A minibinder for an NAD(P)H-dependent FMN reductase

Let us begin with the surface that the binder covered. On this NAD(P)H-dependent FMN reductase from Bacillota, it ran from a loop bearing an exposed tryptophan, along a neighboring helix, and across a loop and strand to a helix near the end of the chain. Aromatic and aliphatic side chains lay there among arginines, lysines and a glutamate. Every structure and every verdict on binding that follows was computed, and none was measured.

The target sequence was: MNILFVVGSIRKASYNQIIANYLMEKYKDEYNIRQTDISSIPIFSEDIEKENWPMVDKAREDVEWADGIVLVTPENNYSVPAVLKNYLDWCSRGNRVYTNKPVMITGGSTGHWGTIRSQGHLRQIMRSNGLQSIVVPRIEVYFPKIQDSIEDGKLLEDKAKSLIKGFEKFTDYIKKNEI

The starting design, a 94-residue minibinder, was: SKLEKLRKIVKKLEKTLAEIEELLREGLGSKNSKKIEKLIEKAYDYLLEFWRIYDDDDDDDDDDDDDIVKAYDILMELFAAVLALESIFEESKQ

The predicted pose of the binder on its target:
Amino acid sequence: MNILFVVGSIRKASYNQIIANYLMEKYKDEYNIRQTDISSIPIFSEDIEKENWPMVDKAREDVEWADGIVLVTPENNYSVPAVLKNYLDWCSRGNRVYTNKPVMITGGSTGHWGTIRSQGHLRQIMRSNGLQSIVVPRIEVYFPKIQDSIEDGKLLEDKAKSLIKGFEKFTDYIKKNEI
Amino acid sequence: SKLEKLRKIVKKLEKTLAEIEELLREGLGSKNSKKIEKLIEKAYDYLLEFWRIYDDDDDDDDDDDDDIVKAYDILMELFAAVLALESIFEESKQ
Repeated sequence: MNILFVVGSIRKASYNQIIANYLMEKYKDEYNIRQTDISSIPIFSEDIEKENWPMVDKAREDVEWADGIVLVTPENNYSVPAVLKNYLDWCSRGNRVYTNKPVMITGGSTGHWGTIRSQGHLRQIMRSNGLQSIVVPRIEVYFPKIQDSIEDGKLLEDKAKSLIKGFEKFTDYIKKNEI
Repeated sequence: SKLEKLRKIVKKLEKTLAEIEELLREGLGSKNSKKIEKLIEKAYDYLLEFWRIYDDDDDDDDDDDDDIVKAYDILMELFAAVLALESIFEESKQ
């Protein structure tokens, strides 16, 4: 089973990267795991869409390779970060690589809300006509005050119960729907 | 029970959204705008509390799984409503 991680931040030390790292490290011996690098993807424009963009091609290839995708989103201005939206805009063009792909959404913030607005917007984006992904139902994982769940740059095991359960529901969904 | 706790949160959230809608109909003065901001924050607090309880495996499992799923489905409709009302409120402040 191939699992792709996409973190909606380009900062090396982001809290959302720490969330992703926890799952990737915990499950590295059970699944084939990749993370897409979205930091080099150019700002989408129809004017440049048909040019040669190896980093965009790689990003689409990662989605095609994946049996499921975990989107880990911060929240900027109530919504999805620009870098994550830009990646999704590119993925929505040409071959619609997200079509029928199972998706799990999570995220954390230092504030009170744990990226709840961004996750709500992202659910709608991922169901759009250009993406048509399957946001797997009944998986809801939020990290308000994420700094309180992190020690020495790592997510604390006793704070990761919802994340582990959410991810296991996600992979069980994929196994159940394998043909 | 887990289901009773989840249903109580749904009712509180429905009431909170109804209050936001009524205040928007009355029109925005500085007093109503501050009330609406606090009610929106409370709505997000109810959503986060729901998810925390929903994920809690330590509760009694006597609750009907179909009823838990119905509560989840209702909550997802209310979540979309919170996002929509917040957008309407921010637009109305202009």

The binder met this surface mainly with its second and fourth helices. The second ran from target W113 past Y142 to K165, while the fourth reached from target R138 to R117 and Y78. Each trial was made on the best design so far, which we will call the reference, and compared with it. A replacement was carried forward only if its design ranked higher.

Trial 1. The binder received E to Y at position 86 and E to K at position 90, and it ranked lower. In the fourth helix, E86 had rested against target Y78 and formed a salt bridge with target R117, while E90 only grazed Y78. The variant could not be placed on the target with confidence. Trading acidic side chains for a neutral and a positive one near an arginine was a plausible cause, though the replacements could not be judged separately.

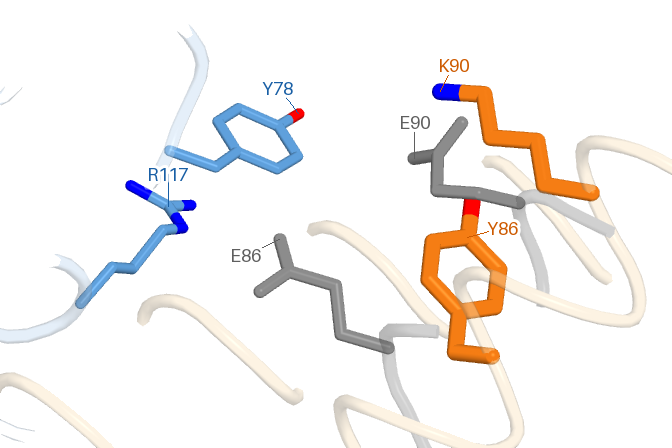
E to Y at position 86 and E to K at position 90, laid onto the earlier pose near target Y78 and R117, with old side chains gray, new ones orange and target residues blue. Each close-up shows one of several predicted models, with close polar atoms joined by dashes; the discussion ignores those that don't recur across predictions.

Trial 2. Y to I at position 44 was predicted to impair binding. From the second helix, the tyrosine had lain against target W113, I116 and R117, and with isoleucine no reliable binding pose emerged. A broad aromatic ring can span an indole, an aliphatic group and the stem of an arginine. The shorter, branched isoleucine probably could not cover that area, although it too is hydrophobic.

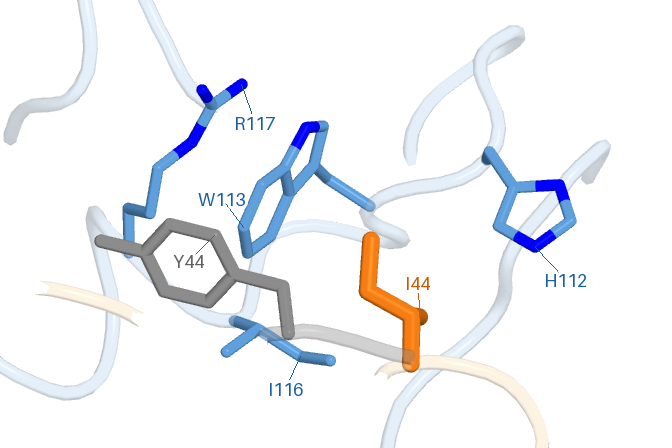
Y to I at position 44, with target H112, W113, I116 and R117.

Trial 3. With Y to F at position 72, the design underperformed in silico. This fourth-helix tyrosine had nestled against target R138 and E140, hydrogen bonding to E140 and to the backbone of R138. The variant's position on the target was uncertain. Since phenylalanine keeps the ring and lacks only the hydroxyl, we can infer that this small polar group mattered.

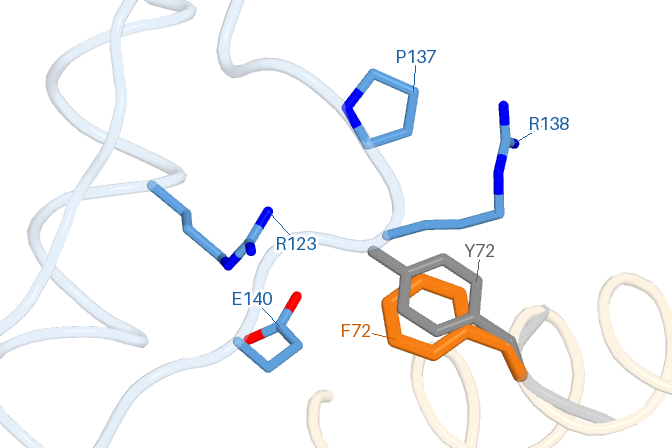
Y to F at position 72, laid onto the earlier pose beside target P137, R138 and E140.

Trial 4. E to R at position 86 was computed to be unfavorable. Where the glutamate had paired with target R117, the replacement would have set one positive charge against another, and the prediction yielded no trustworthy arrangement. This time position 90 was untouched, so a change at 86 alone was enough to do harm.

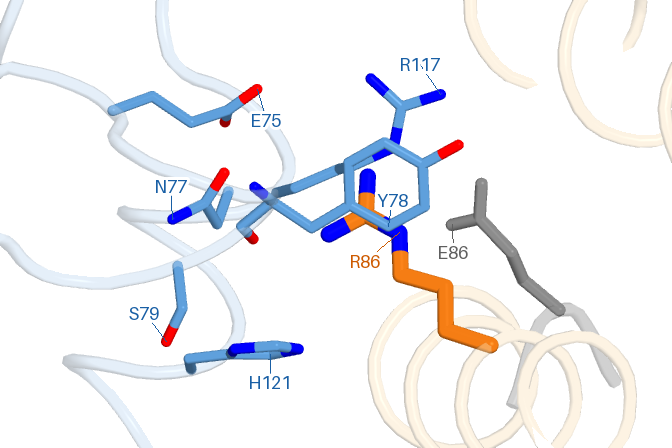
E to R at position 86, laid onto the earlier pose near target Y78, R117 and H121.

Trial 5. E to Q at position 26 came together with F to Q at position 79, and the modelled interface deteriorated. E26, in the first helix, had made no consistent contact with the target, whereas F79, in the fourth, had sat against target I116 and G120. The variant had no dependable pose. Glycine leaves a shallow hollow on a helix that a flat ring can fill, so the polar glutamine at 79 was the likelier culprit, though it was not tested alone.

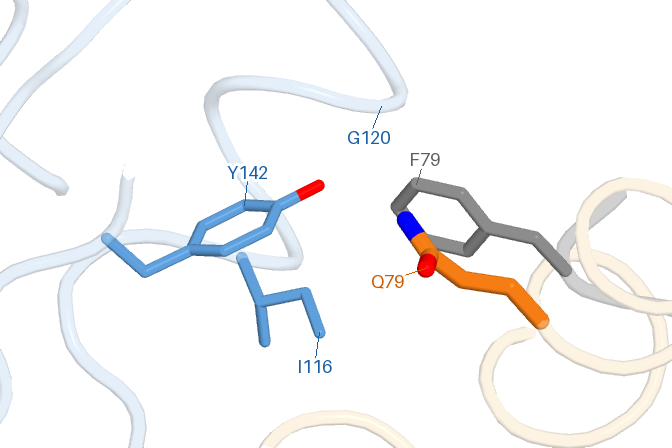
F to Q at position 79, with target I116, G120 and Y142.

Trial 6. D to K at position 56 left the ranking essentially unchanged. The aspartate, at the end of the second helix, had only brushed target K165, and the lysine did the same. So marginal a contact apparently tolerated even a reversal of charge. The reference kept its aspartate.

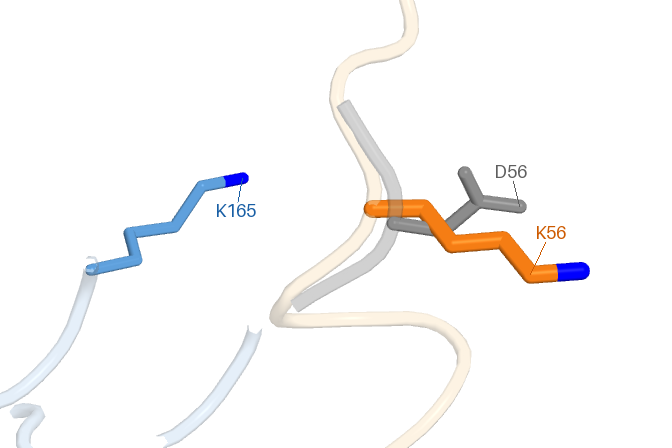
D to K at position 56, with target K165.

Trial 7. A design with W to Y at position 51 and E to A at position 86 ranked lower. W51, in the second helix, had lain against target E140 and Y142 and hydrogen bonded to Y142, while alanine at 86 could offer no salt bridge to target R117. The complex was no longer confidently predicted. Losing that charge pair may have been sufficient, so we learned little about tyrosine at 51.

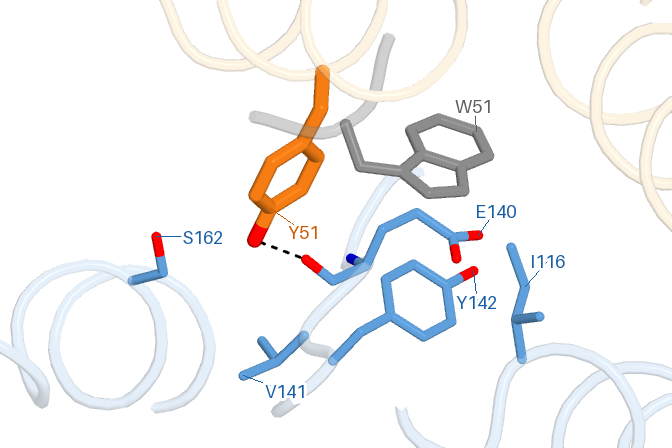
W to Y at position 51, with target I116, E140 and Y142.

Trial 8. Together, E to D at position 41 and D to K at position 57 were predicted to impair binding. E41 had leaned on target W113, and D57, in the loop after the second helix, had formed a salt bridge with target K165. No convincing pose remained. The shorter aspartate may have fallen short of the tryptophan, or the new lysine may have repelled K165, and the trial could not distinguish the two.

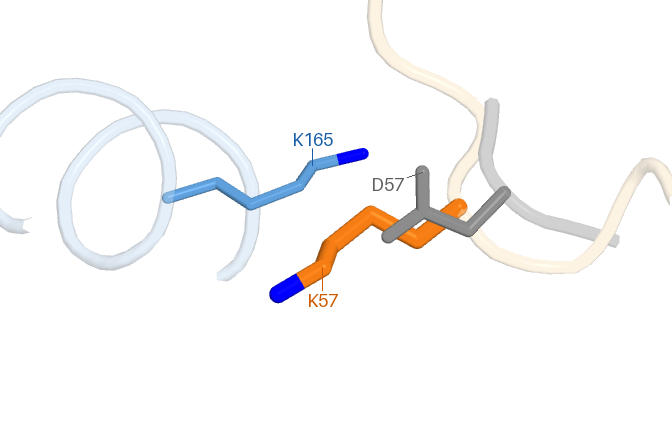
D to K at position 57, laid onto the earlier pose beside target K165.

Trial 9. E to L at position 86 underperformed in silico. Leucine might in principle have kept the contact with target Y78, but it could not pair with R117, and the binder's placement became unreliable. Tyrosine, arginine, alanine and leucine differ widely in size, yet all lack a negative charge. That pointed to the carboxylate as the valuable feature here.

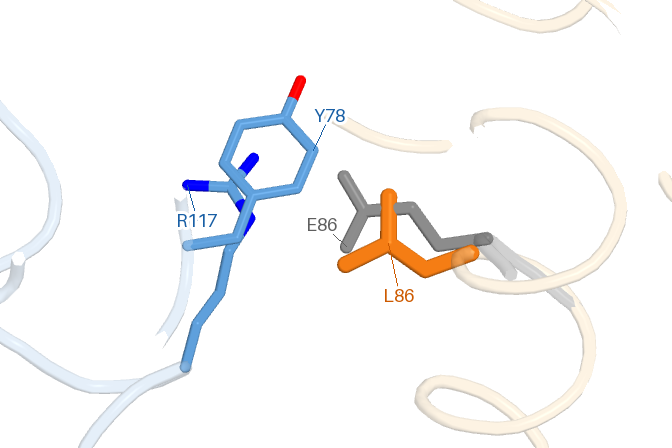
E to L at position 86, laid onto the earlier pose near target Y78 and R117.

Trial 10. For Y to W at position 72, the outcome was computed to be unfavorable. The tyrosine's hydrogen bonds to target E140 and the R138 backbone gave way to a model with no well-defined pose. Tryptophan can donate a hydrogen bond, but from a different place on a bulkier ring. Taken with phenylalanine, it suggested that the site needed a hydroxyl just where tyrosine held it.

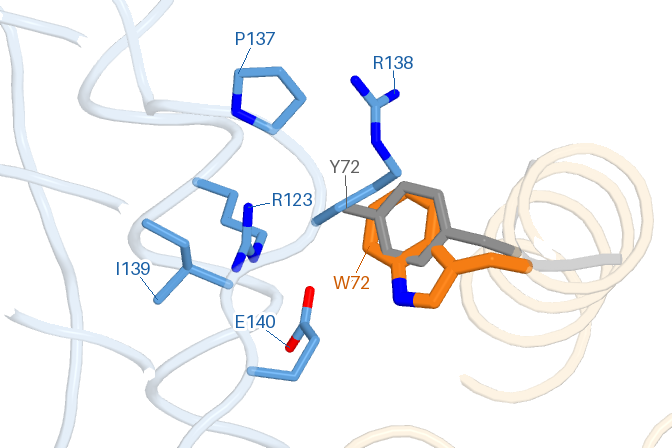
Y to W at position 72, with target R123, P137, R138 and E140.

Trial 11. With W to F at position 51, the design outperformed the reference in silico. Phenylalanine still lay against target E140 and Y142, although the hydrogen bond to Y142 was gone. Elsewhere, binder V69 came against target R138 and binder M76 against target E140, while binder D45 lost its hydrogen bond to target H112. The smaller ring may have let the fourth helix settle closer. This design became the reference.

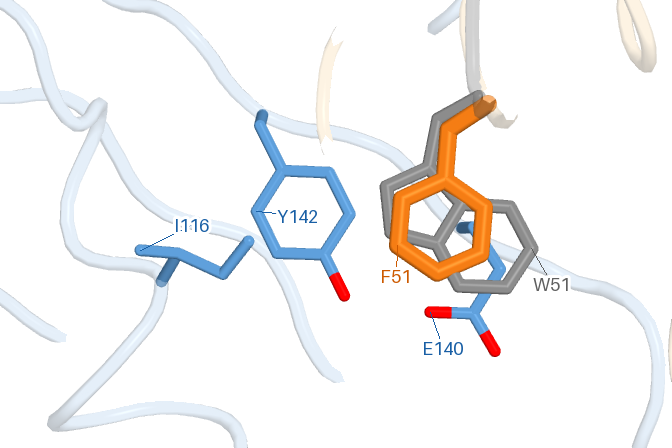
W to F at position 51, with target I116, E140 and Y142.

Trial 12. A to D at position 80 was predicted to improve binding by a large margin. The alanine, in the fourth helix, had made no lasting contact, whereas the aspartate hydrogen bonded to target Q124. Binder D45 also regained its bond to target H112, and binder D57 no longer pressed against target K165. A short carboxylate is a good acceptor for a glutamine amide, and it probably anchored the helix at a previously unused spot. The replacement was carried forward alongside F51.

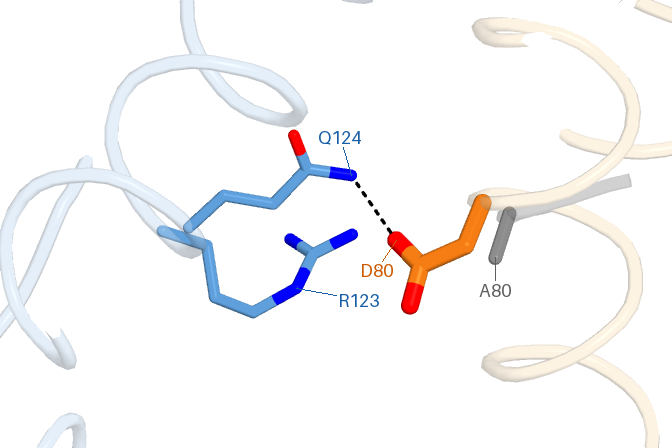
A to D at position 80, with target R123 and Q124.

Trial 13. After D to Y at position 63, the design ranked about level with the reference. Neither side chain at this third-helix position engaged the target consistently, so the ring apparently found nothing to rest on. Neighboring binder D64 gained a salt bridge with target R138, without a clear predicted benefit. The aspartate stayed.

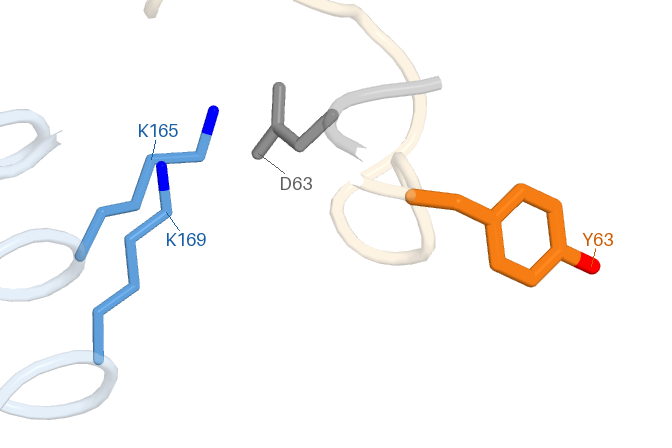
D to Y at position 63, with target K165 and K169.

Trial 14. F to W at position 51 was combined with D to V at position 55, and the design ranked far lower. Tryptophan recovered its hydrogen bond to target Y142, but the contacts of binder V69 with target R138 and binder D45 with target H112 disappeared. D55, late in the second helix, had hydrogen bonded to target S162 and, through a backbone contact, to K165. Valine merely skimmed those residues and E140. Tryptophan had already ranked below phenylalanine, and the short valine may have added to the cost by giving up polar contacts with little packing in return.

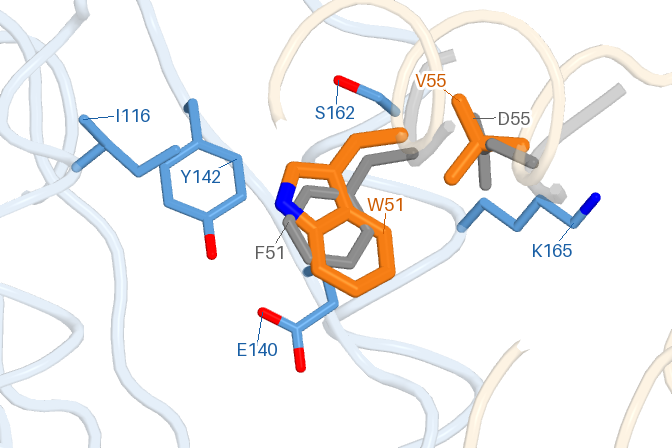
F to W at position 51 and D to V at position 55, with target E140, Y142, S162 and K165.

Trial 15. On L to F at position 47, the modelled interface deteriorated sharply. The leucine, in the second helix, had touched target I116, and phenylalanine reached Y142 as well. But binder F79 and L83 both lost contact with target G120, and binder D80 lost its hydrogen bond to target Q124. The larger ring seems to have propped the fourth helix away from the target, so a local gain came at a greater price elsewhere.

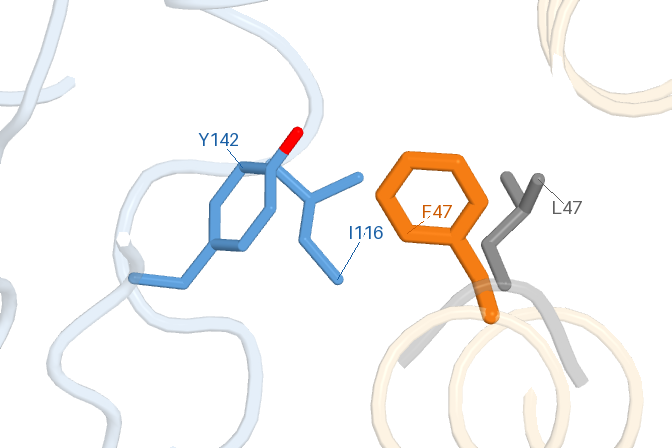
L to F at position 47, with target I116 and Y142.

Trial 16. Y to L at position 54 and D to M at position 55 were jointly computed to be favorable. At the end of the second helix, leucine kept the tyrosine's contact with target R138 and added a backbone hydrogen bond with K165. Methionine gave up the aspartate's hydrogen bonds and lay against target I139 and K165, perhaps because it was long and flexible enough to reach where valine had not. Binder D63 gained a salt bridge with target K165 and a backbone hydrogen bond with R138, although binder K2 came near the like charge of K165. Neither replacement could be credited alone, and both entered the reference.

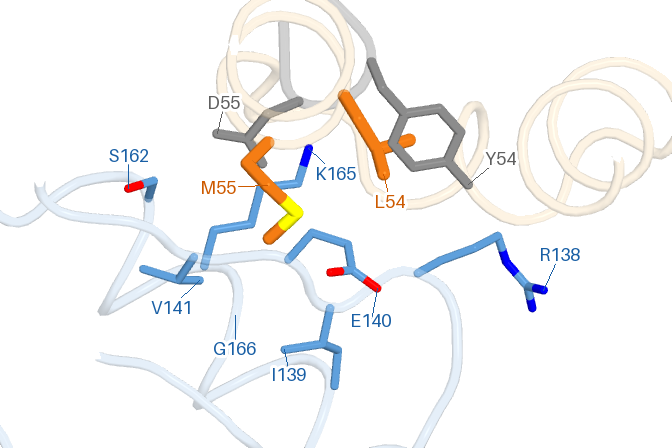
Y to L at position 54 and D to M at position 55, with target R138, I139, S162 and K165.

Trial 17. With D to A at position 64, the design underperformed badly in silico. This third-helix aspartate had made only glancing contact with target R138, yet the alanine variant could not be positioned with any assurance. The contacts did not explain so large an effect. The charge may have helped near this basic patch or supported the binder's local shape, but the aspartate was retained without either idea being tested.

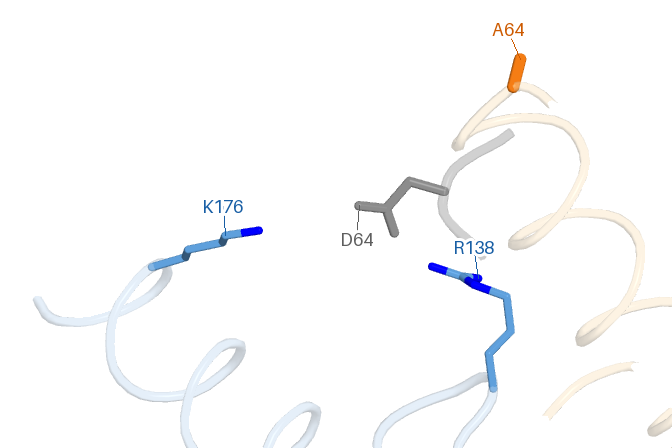
D to A at position 64, laid onto the earlier pose near target R138 and K176.

The best design overall was therefore that of trial 16. It carried W to F at position 51, Y to L at position 54, D to M at position 55 and A to D at position 80. It ranked far higher than the start, and its interface was predicted with confidence.

Its sequence was: SKLEKLRKIVKKLEKTLAEIEELLREGLGSKNSKKIEKLIEKAYDYLLEFFRILMDDDDDDDDDDDDIVKAYDILMELFDAVLALESIFEESKQ

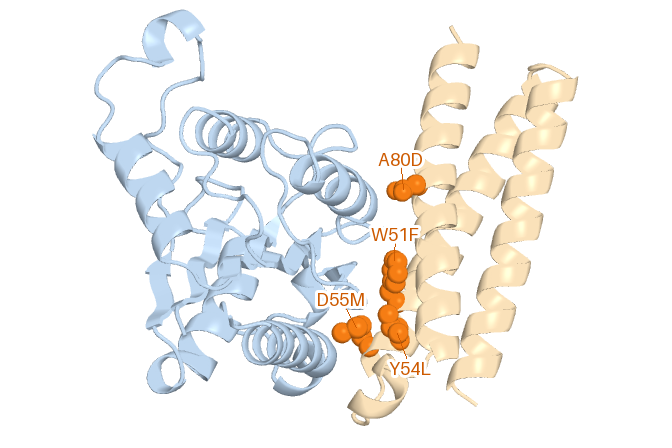
The whole final complex, with the target pale blue, the binder pale orange and the side chains that differ from the start as orange spheres.

So what did this target want from a binder? The predictions favored a hydrophobic center over target W113, I116, G120 and Y142, supplied by binder Y44, L47, L48, F51, F79 and L83. Size mattered there, with a broad ring preferred at 44, leucine over phenylalanine at 47, and phenylalanine over tryptophan at 51. Around that center they favored well-placed polar groups: tyrosine at 72 for target E140 and the R138 backbone, aspartate at 80 for target Q124, and glutamate at 86 for target R117. Toward target R138, I139 and K165, they favored leucine and methionine as a pair at 54 and 55, with aspartate kept at 64.

The things to avoid, by these predictions, were removing the negative charge at 86 or 64, losing or displacing the hydroxyl at 72, and adding central bulk that cost the fourth helix its contacts with the target.